Scientist: Which surface of the target does this nanobody cover? The target is a gamma-butyrobetaine hydroxylase-like N-terminal domain-containing protein from the Bacteroidota/Chlorobiota group.

Its sequence is: MEPIEITKIDGDKLKITWLDGFVSVISLKDLRDNCPCASCQGEQVGFKKFEPLKLDVIKPGTYEIDSIEPVGNYAIQIIWKDGHDTGIYSFEYLRQVMEKFGTKI

The starting nanobody is: EVQLVESGGGLVQAGGSLRLSCAASGFTVDNYYMGWYRQAPGKQRVVVASIDSGGRPLYPDSVKGRFTISRDNAKNTVYLQMNSLKPEDTAVYYCAKDARFSIDGDVHWGQGTQVTVSS

This is the structural model for those sequences.
């Protein structure tokens, strides 16, 4: 299953249209929090607190997309404005995230 | 300057066929992701076909097997062959350059071509 279109709406959400007619909208925060990359250390995406020891610190641009690039015919790379670019969302994984955290429209 | 001119629309009976053309200037169509979109009155614009720079087409299930996107690089033109048309296909049809993963909203849209399918 493959997305045929991805658009940003309202400045802070993505609308994703799929080949089977599924359409859903996800916040950029939820998308970033579910980044699949191993360097997010498995736990960083799903948890709001991690280190520094004293405070949660979110870099500017953490929830802002710079660009979306295709990776073969099976995934996208999301490049974030805070410099994070290691998130490769397979279409299978992206669909799961959209079904779990998105709003169907 | 980038220009996209859609043509080939018209009135057709259900079950009929139409071929839409999108003549492009200011860029070469085979270097980009190209798509056909449609907008029915009061509805959002939705994608109905796309073709990547390598020539791979994609179709949503709603039109798969009925619509075929193709391109003629010598004429710098993208086509949409629409077969087995249904009244639900009635819409204004647009072509667009690089609209698949556009997050900045800078997609160039033409004026479109009307397709009306009568029952």

Colleague: It covers a strand near the target's N-terminus and the neighbouring strands and loops, where hydrophobic and charged side chains mix. All the structures are models of the two proteins together, and every outcome is a prediction from them, with nothing measured. Numbering runs sequentially along each chain.

Scientist: What does R100K+I103L do in the binder's CDR3?

Colleague: Predicted binding is essentially unchanged, so the start remains the running best. Lys100 keeps the salt bridge to target Glu2 and the backbone pairing with target Ile6, but loses arginine's hydrogen bond to the target's Pro3 backbone. Leu103 stays against target Ile68 while trading Lys8 and Ile65 for Ser67.

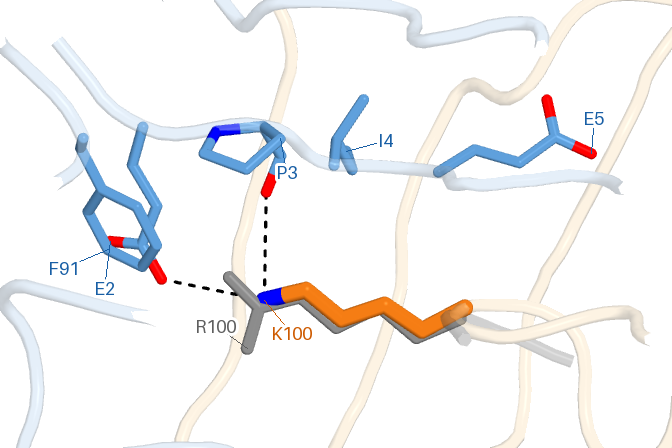
R100K, with the old side chain gray, the new one orange, and target Glu2, Pro3, Ile4, Glu5 and Phe91 blue. Dashes in these pictures mark polar contacts in a single prediction; the text goes by what most predictions agree on, which may be fewer bonds.

Scientist: And Y33R, in CDR1?

Colleague: Computed binding goes down. Neither tyrosine nor arginine holds a lasting contact with the target here, so the contacts don't explain the drop.

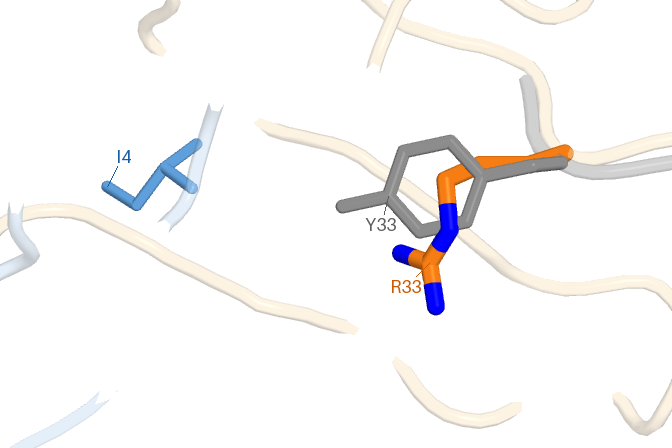
Y33R beside target Ile4.

Scientist: How does R56K fare in CDR2?

Colleague: It comes out far behind in the prediction. Binder Arg56 forms a salt bridge with target Glu2 and lies against target Asn73, hydrogen-bonding to it. With lysine, no reliable binding arrangement emerges. Positive charge alone seems insufficient, perhaps because arginine's broad, flat end can engage both partners.

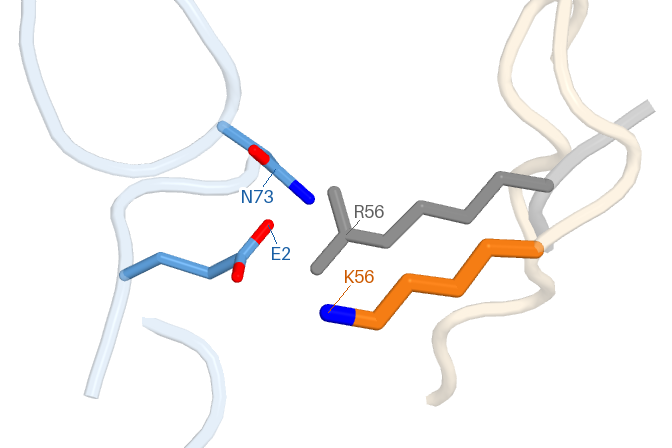
R56K with target Glu2 and Asn73.

Scientist: What about R56Y+Y59N?

Colleague: The modelled interaction gets weaker. Tyr56 only grazes target Asn73 and has no salt bridge to Glu2, while binder position 59 just brushes target Ile4 and Leu19 either way. The lost arginine is the likelier cause, though the swaps aren't separated.

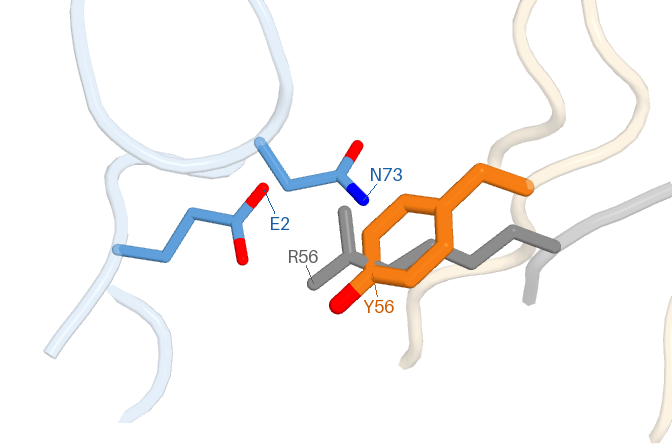
R56Y with target Glu2 and Asn73.

Scientist: What happens with L58I, also in CDR2?

Colleague: Predicted binding is reduced. Ile58 keeps leucine's contacts with target Ile4 and Leu19 but loses Glu2, and binder Asp61 loses its backbone hydrogen bond to target Leu19. Branching closer to the backbone may shift how this region sits.

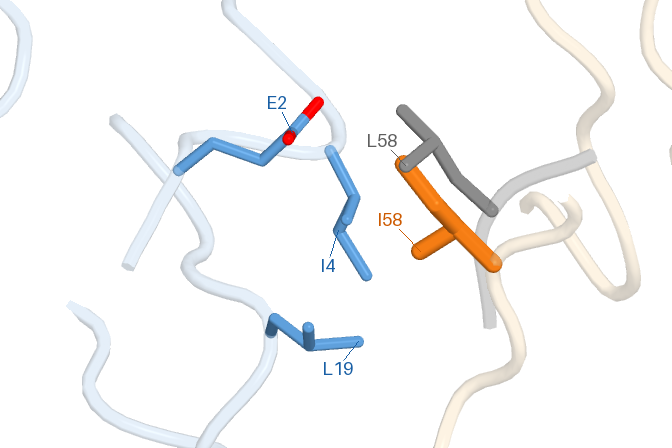
L58I among target Glu2, Ile4 and Leu19.

Scientist: And R56W?

Colleague: Computed binding goes down sharply, and the binder can't be placed with confidence. Tryptophan is flat, but bulky and uncharged, so it presumably cannot reproduce arginine's links to target Glu2 and Asn73.

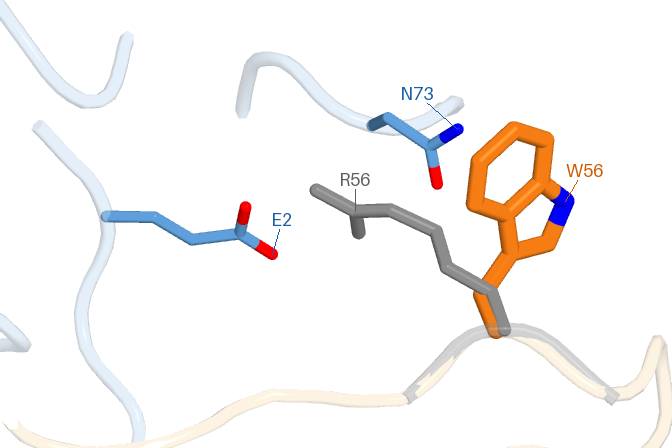
R56W laid onto the earlier design's pose, with target Glu2 and Asn73.

Scientist: What does A99K+R100K do in CDR3?

Colleague: That mutant comes out behind in the prediction. Lys99 forms a salt bridge with target Glu5, which alanine hardly reaches, and Lys100 keeps arginine's contacts. However, binder Arg56 and Asp61 lose their hydrogen bonds to target Asn73 and Leu19. A new charge pair may not repay such disturbance elsewhere.

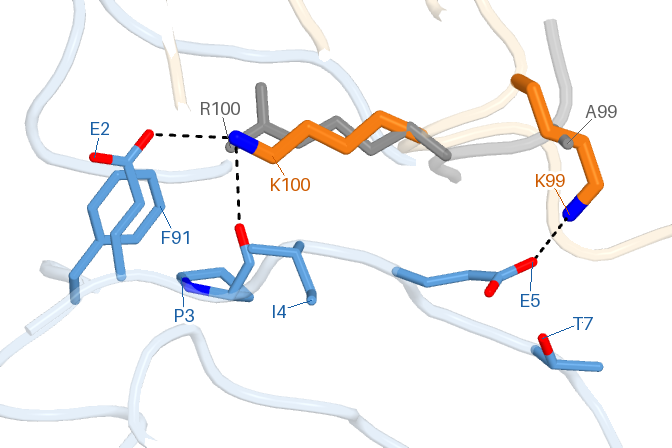
A99K+R100K with target residues including Glu2, Pro3, Ile4 and Glu5.

Scientist: How about R56W+Y59D+R100K+S102F?

Colleague: The modelled interaction gets much weaker, leaving no trustworthy complex to inspect. Binder Tyr59 and Ser102 have only marginal contacts beforehand, whereas both arginines pair with target Glu2. R56W alone does similar damage and could be enough to account for this.

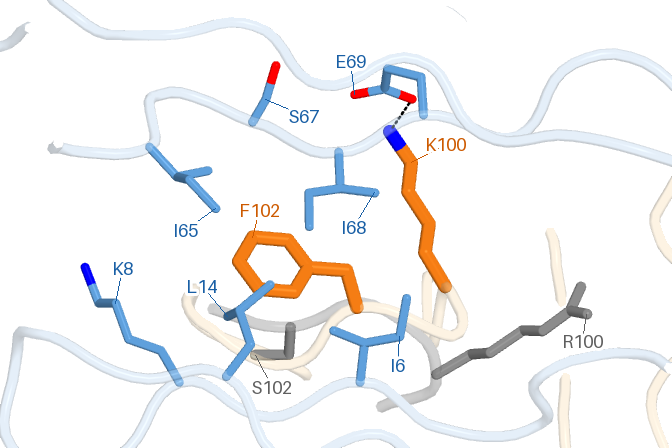
R100K+S102F with target residues including Ile6, Lys8, Ile65 and Ile68.

Scientist: What about V107T, in CDR3?

Colleague: Predicted binding is improved, and this becomes the running best. Neither valine nor the similarly shaped but polar threonine steadily contacts the target. Elsewhere, binder Tyr37 gains a hydrogen bond to target Glu5 and binder Ser50 meets target Ile4, while binder Gln44 loses its bond to target Lys15. The benefit is probably indirect.

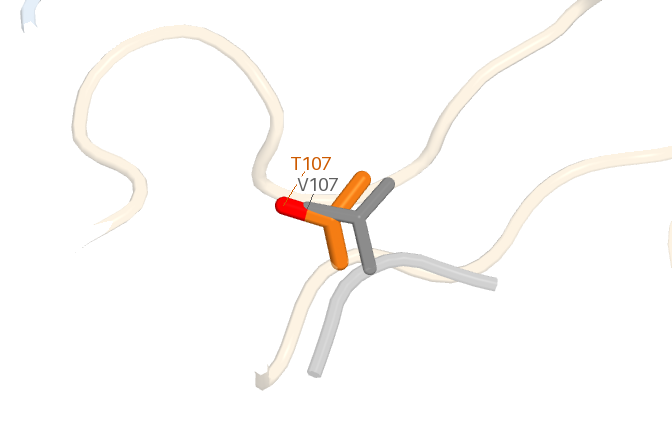
V107T, with no target residue close enough to draw.

Scientist: With Thr107 in place, what does G54N+F101Y do?

Colleague: Computed binding goes up, and both swaps carry forward. Position 54 in CDR2 has no stable target contact before or after. In CDR3, Tyr101 keeps an aromatic ring against the target's hydrophobic Ile6, Ile68 and Ile76, though phenylalanine's contact with Pro70 drops out in this model. The contacts don't explain the gain, and neither swap can be credited alone.

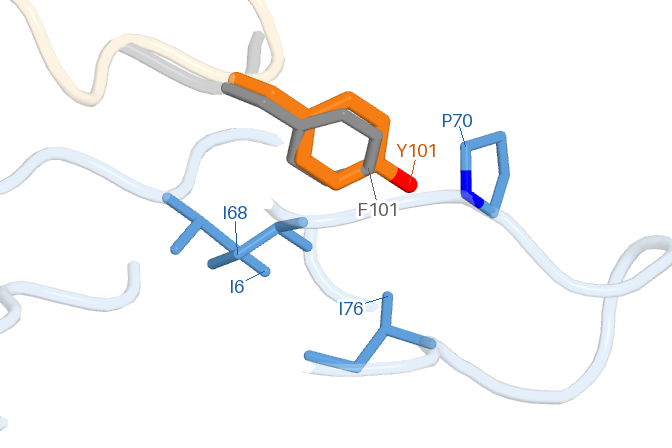
F101Y with target Ile6, Ile68, Pro70 and Ile76.

Scientist: And D52E+P57T+D98I+S102D, across CDR2 and CDR3?

Colleague: It comes out ahead in the prediction and becomes the running best. Ile98 now skims target Ile4 and Glu5, Thr57 makes no lasting contact, and Glu52 approaches target Glu2 despite their like charges. Asp102 loses serine's backbone hydrogen bonds to target Ile6 and Lys8, but binder Ile103 picks up a backbone bond to Lys8 and a contact with Ile6. CDR3 may sit better overall, though no single swap is isolated.

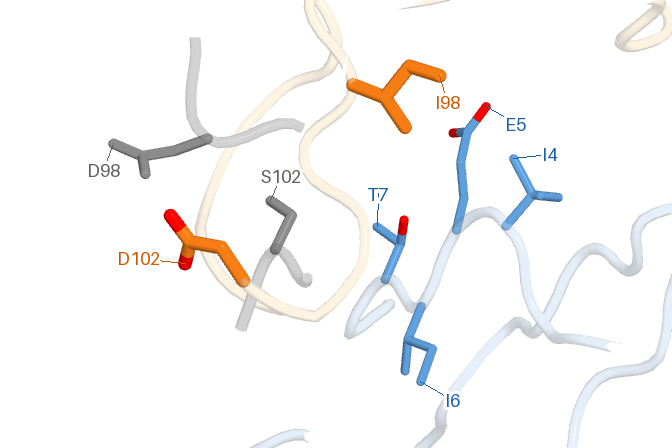
D98I+S102D with target Ile4, Glu5, Ile6 and Thr7.

Scientist: From there, what does E52R+L58I do?

Colleague: Predicted binding is greatly reduced. Arg52 replaces the like-charge pairing with a salt bridge to target Glu2, but binder Arg100 loses its own bridge there, along with its contacts to target Pro3 and Ile4. Ile58 also loses Glu2, as it does alone. The arginines may compete for one carboxylate, adding to the cost of L58I.

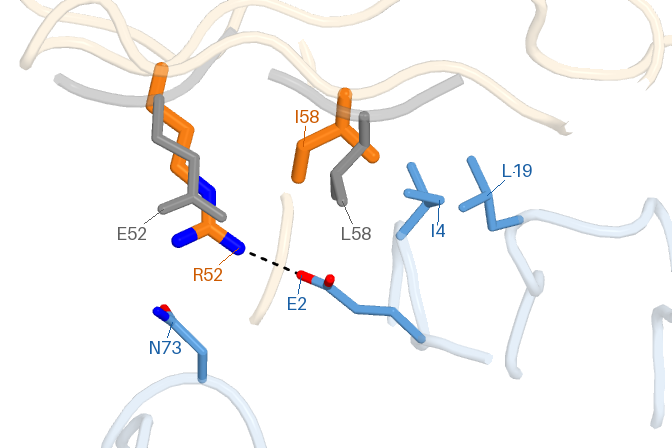
E52R+L58I with target Glu2, Ile4, Leu19 and Asn73.

Scientist: What about G55D?

Colleague: Computed binding stays about level, so the swap isn't kept. This CDR2 position has no settled target contact as glycine or aspartate, which may be why the charge is tolerated.

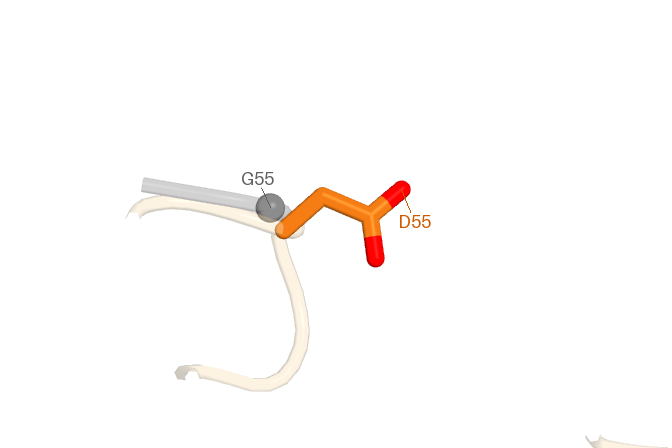
G55D, with no target residue near enough to show.

Scientist: And T57L+D102S?

Colleague: The modelled interaction gets weaker. Binder position 57 still doesn't engage the target, and Ser102, like aspartate, only brushes target Ile6. Restoring serine doesn't restore its earlier backbone bonds, and the contacts leave the decline unexplained.

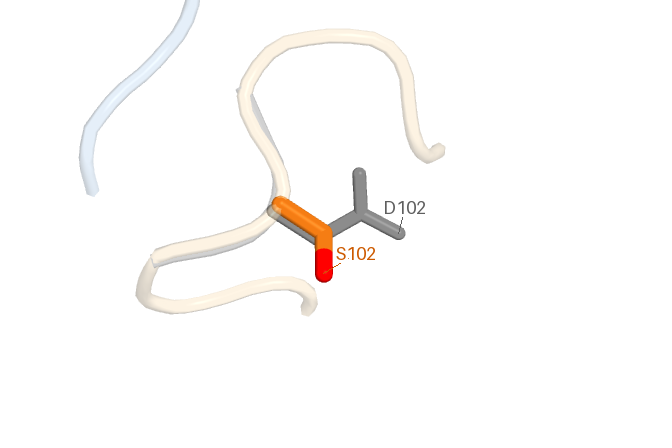
D102S, with no target residue within drawing range.

Scientist: How does D30S+Y33M fare in CDR1?

Colleague: It comes out roughly even in the prediction, and the running best stands. Position 30 stays out of the interface, while 33 trades a glancing contact with target Pro70 for one with Ile4. Binder Tyr37 loses its hydrogen bond to target Glu5 without evident net cost.

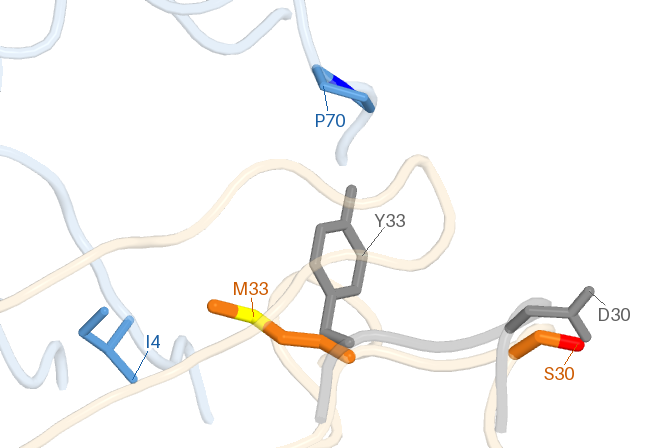
D30S+Y33M with target Ile4 and Pro70.

Scientist: What about D30S+N31D+E52D+D106E?

Colleague: Predicted binding is about unchanged, and none is carried forward. The shorter Asp52 no longer sits close to target Glu2, and the other positions lack steady contacts either way. This suggests that the like-charge pairing costs little, although the other swaps could mask an effect.

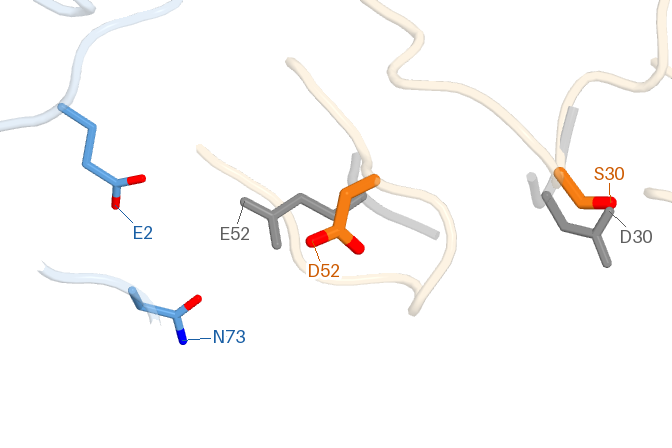
D30S+E52D with target Glu2 and Asn73.

Scientist: What does I103Q do in CDR3?

Colleague: Computed binding goes down steeply. Ile103 nestles among target Ile6, Lys8, Leu14, Ile65 and Ile68 and pairs with the backbone of Lys8. Glutamine exchanges all that for a hydrogen bond to the Ile68 backbone, and binder Asp104 loses its salt bridge to target Lys8. A polar amide appears poorly suited to this largely hydrophobic patch.

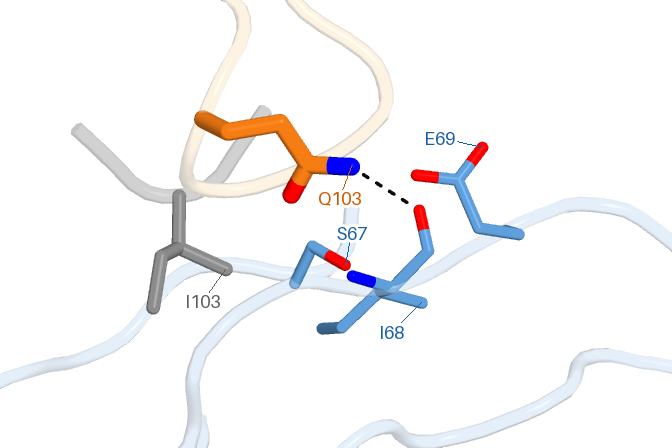
I103Q, with the old binder laid onto the new pose, beside target Ser67, Ile68 and Glu69.

Scientist: And R56K+L58G+I98V+R100K?

Colleague: This mutant falls far behind in the prediction, with no dependable docking. Binder Arg56, Leu58 and Arg100 all contact target Glu2 beforehand, while Ile98 is peripheral. Disrupting that cluster is a plausible cause, especially as R56K alone is so damaging in the starting design.

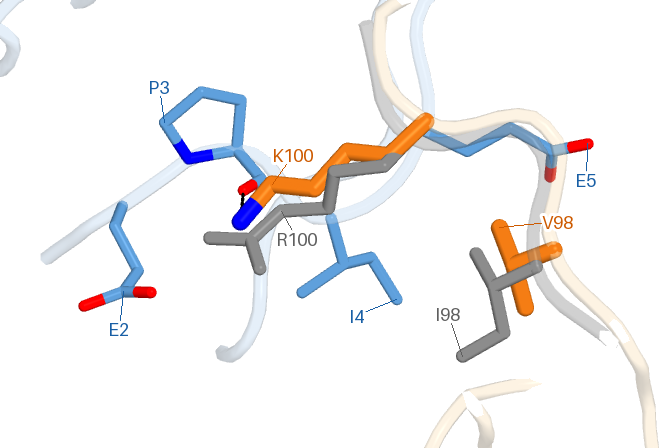
I98V+R100K with target Glu2, Pro3, Ile4 and Glu5.

Scientist: What happens with R56K+Y101F+D104A+T107I?

Colleague: The modelled interaction gets far weaker, and the binder's placement is uncertain. Alanine removes the charge that pairs binder position 104 with target Lys8, position 101 keeps its ring, and Thr107 has only a faint contact with target Glu5 to lose. R56K is again the main suspect, but the others may contribute.

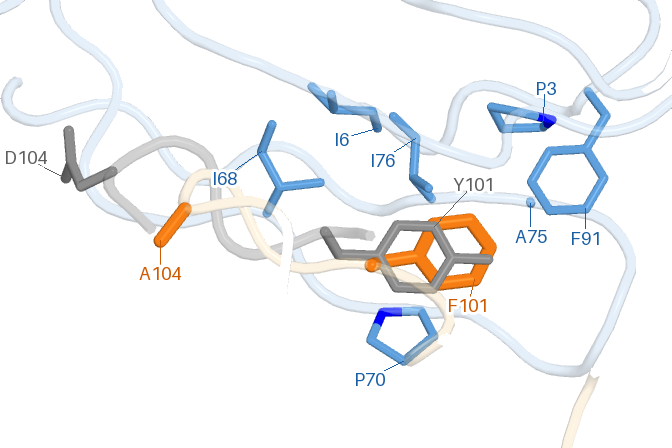
Y101F+D104A with target residues including Ile6, Ile68, Pro70 and Ile76.

Scientist: Which design is best overall?

Colleague: The one carrying D52E+G54N+P57T+D98I+F101Y+S102D+V107T. Its predicted binding is greatly improved over the start, and its interface is modelled with confidence.

Its sequence is: EVQLVESGGGLVQAGGSLRLSCAASGFTVDNYYMGWYRQAPGKQRVVVASIESNGRTLYPDSVKGRFTISRDNAKNTVYLQMNSLKPEDTAVYYCAKIARYDIDGDTHWGQGTQVTVSS

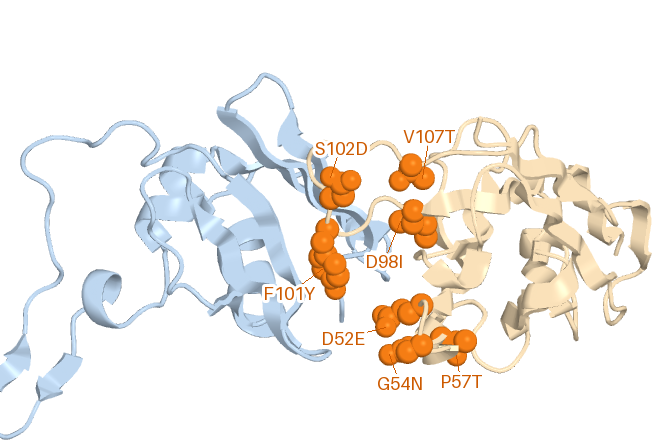
The whole final complex, with the target pale blue, the binder pale orange, and side chains that differ from the start as orange spheres.

Scientist: So what does this target want from a binder?

Colleague: The predictions favor positive side chains at binder positions 56 and 100, both reaching target Glu2. At 56, where the side chain also lies against target Asn73, they favor arginine over every replacement tried. At 100, lysine is tolerated in one combination. Leucine suits 58 better than isoleucine, touching both Glu2 and Leu19 of the target.

They also favor an aromatic ring at binder 101 against target Ile6, Ile68, Pro70 and Ile76, and an aliphatic side chain at 103 on the adjoining hydrophobic patch. The CDR3 backbone hydrogen-bonds to the target strand at Ile6 and Lys8. Around this core, binder Asp104 pairs with target Lys8, binder Tyr37 bonds to target Glu5, and framework Val47 and Pro60 cover target Leu19.

The predictions argue against replacing Arg56, putting a polar side chain such as glutamine at 103, or adding salt bridges at the expense of existing contacts. Positions with little direct contact remain worth varying, since every mutant with improved predicted binding includes such a swap.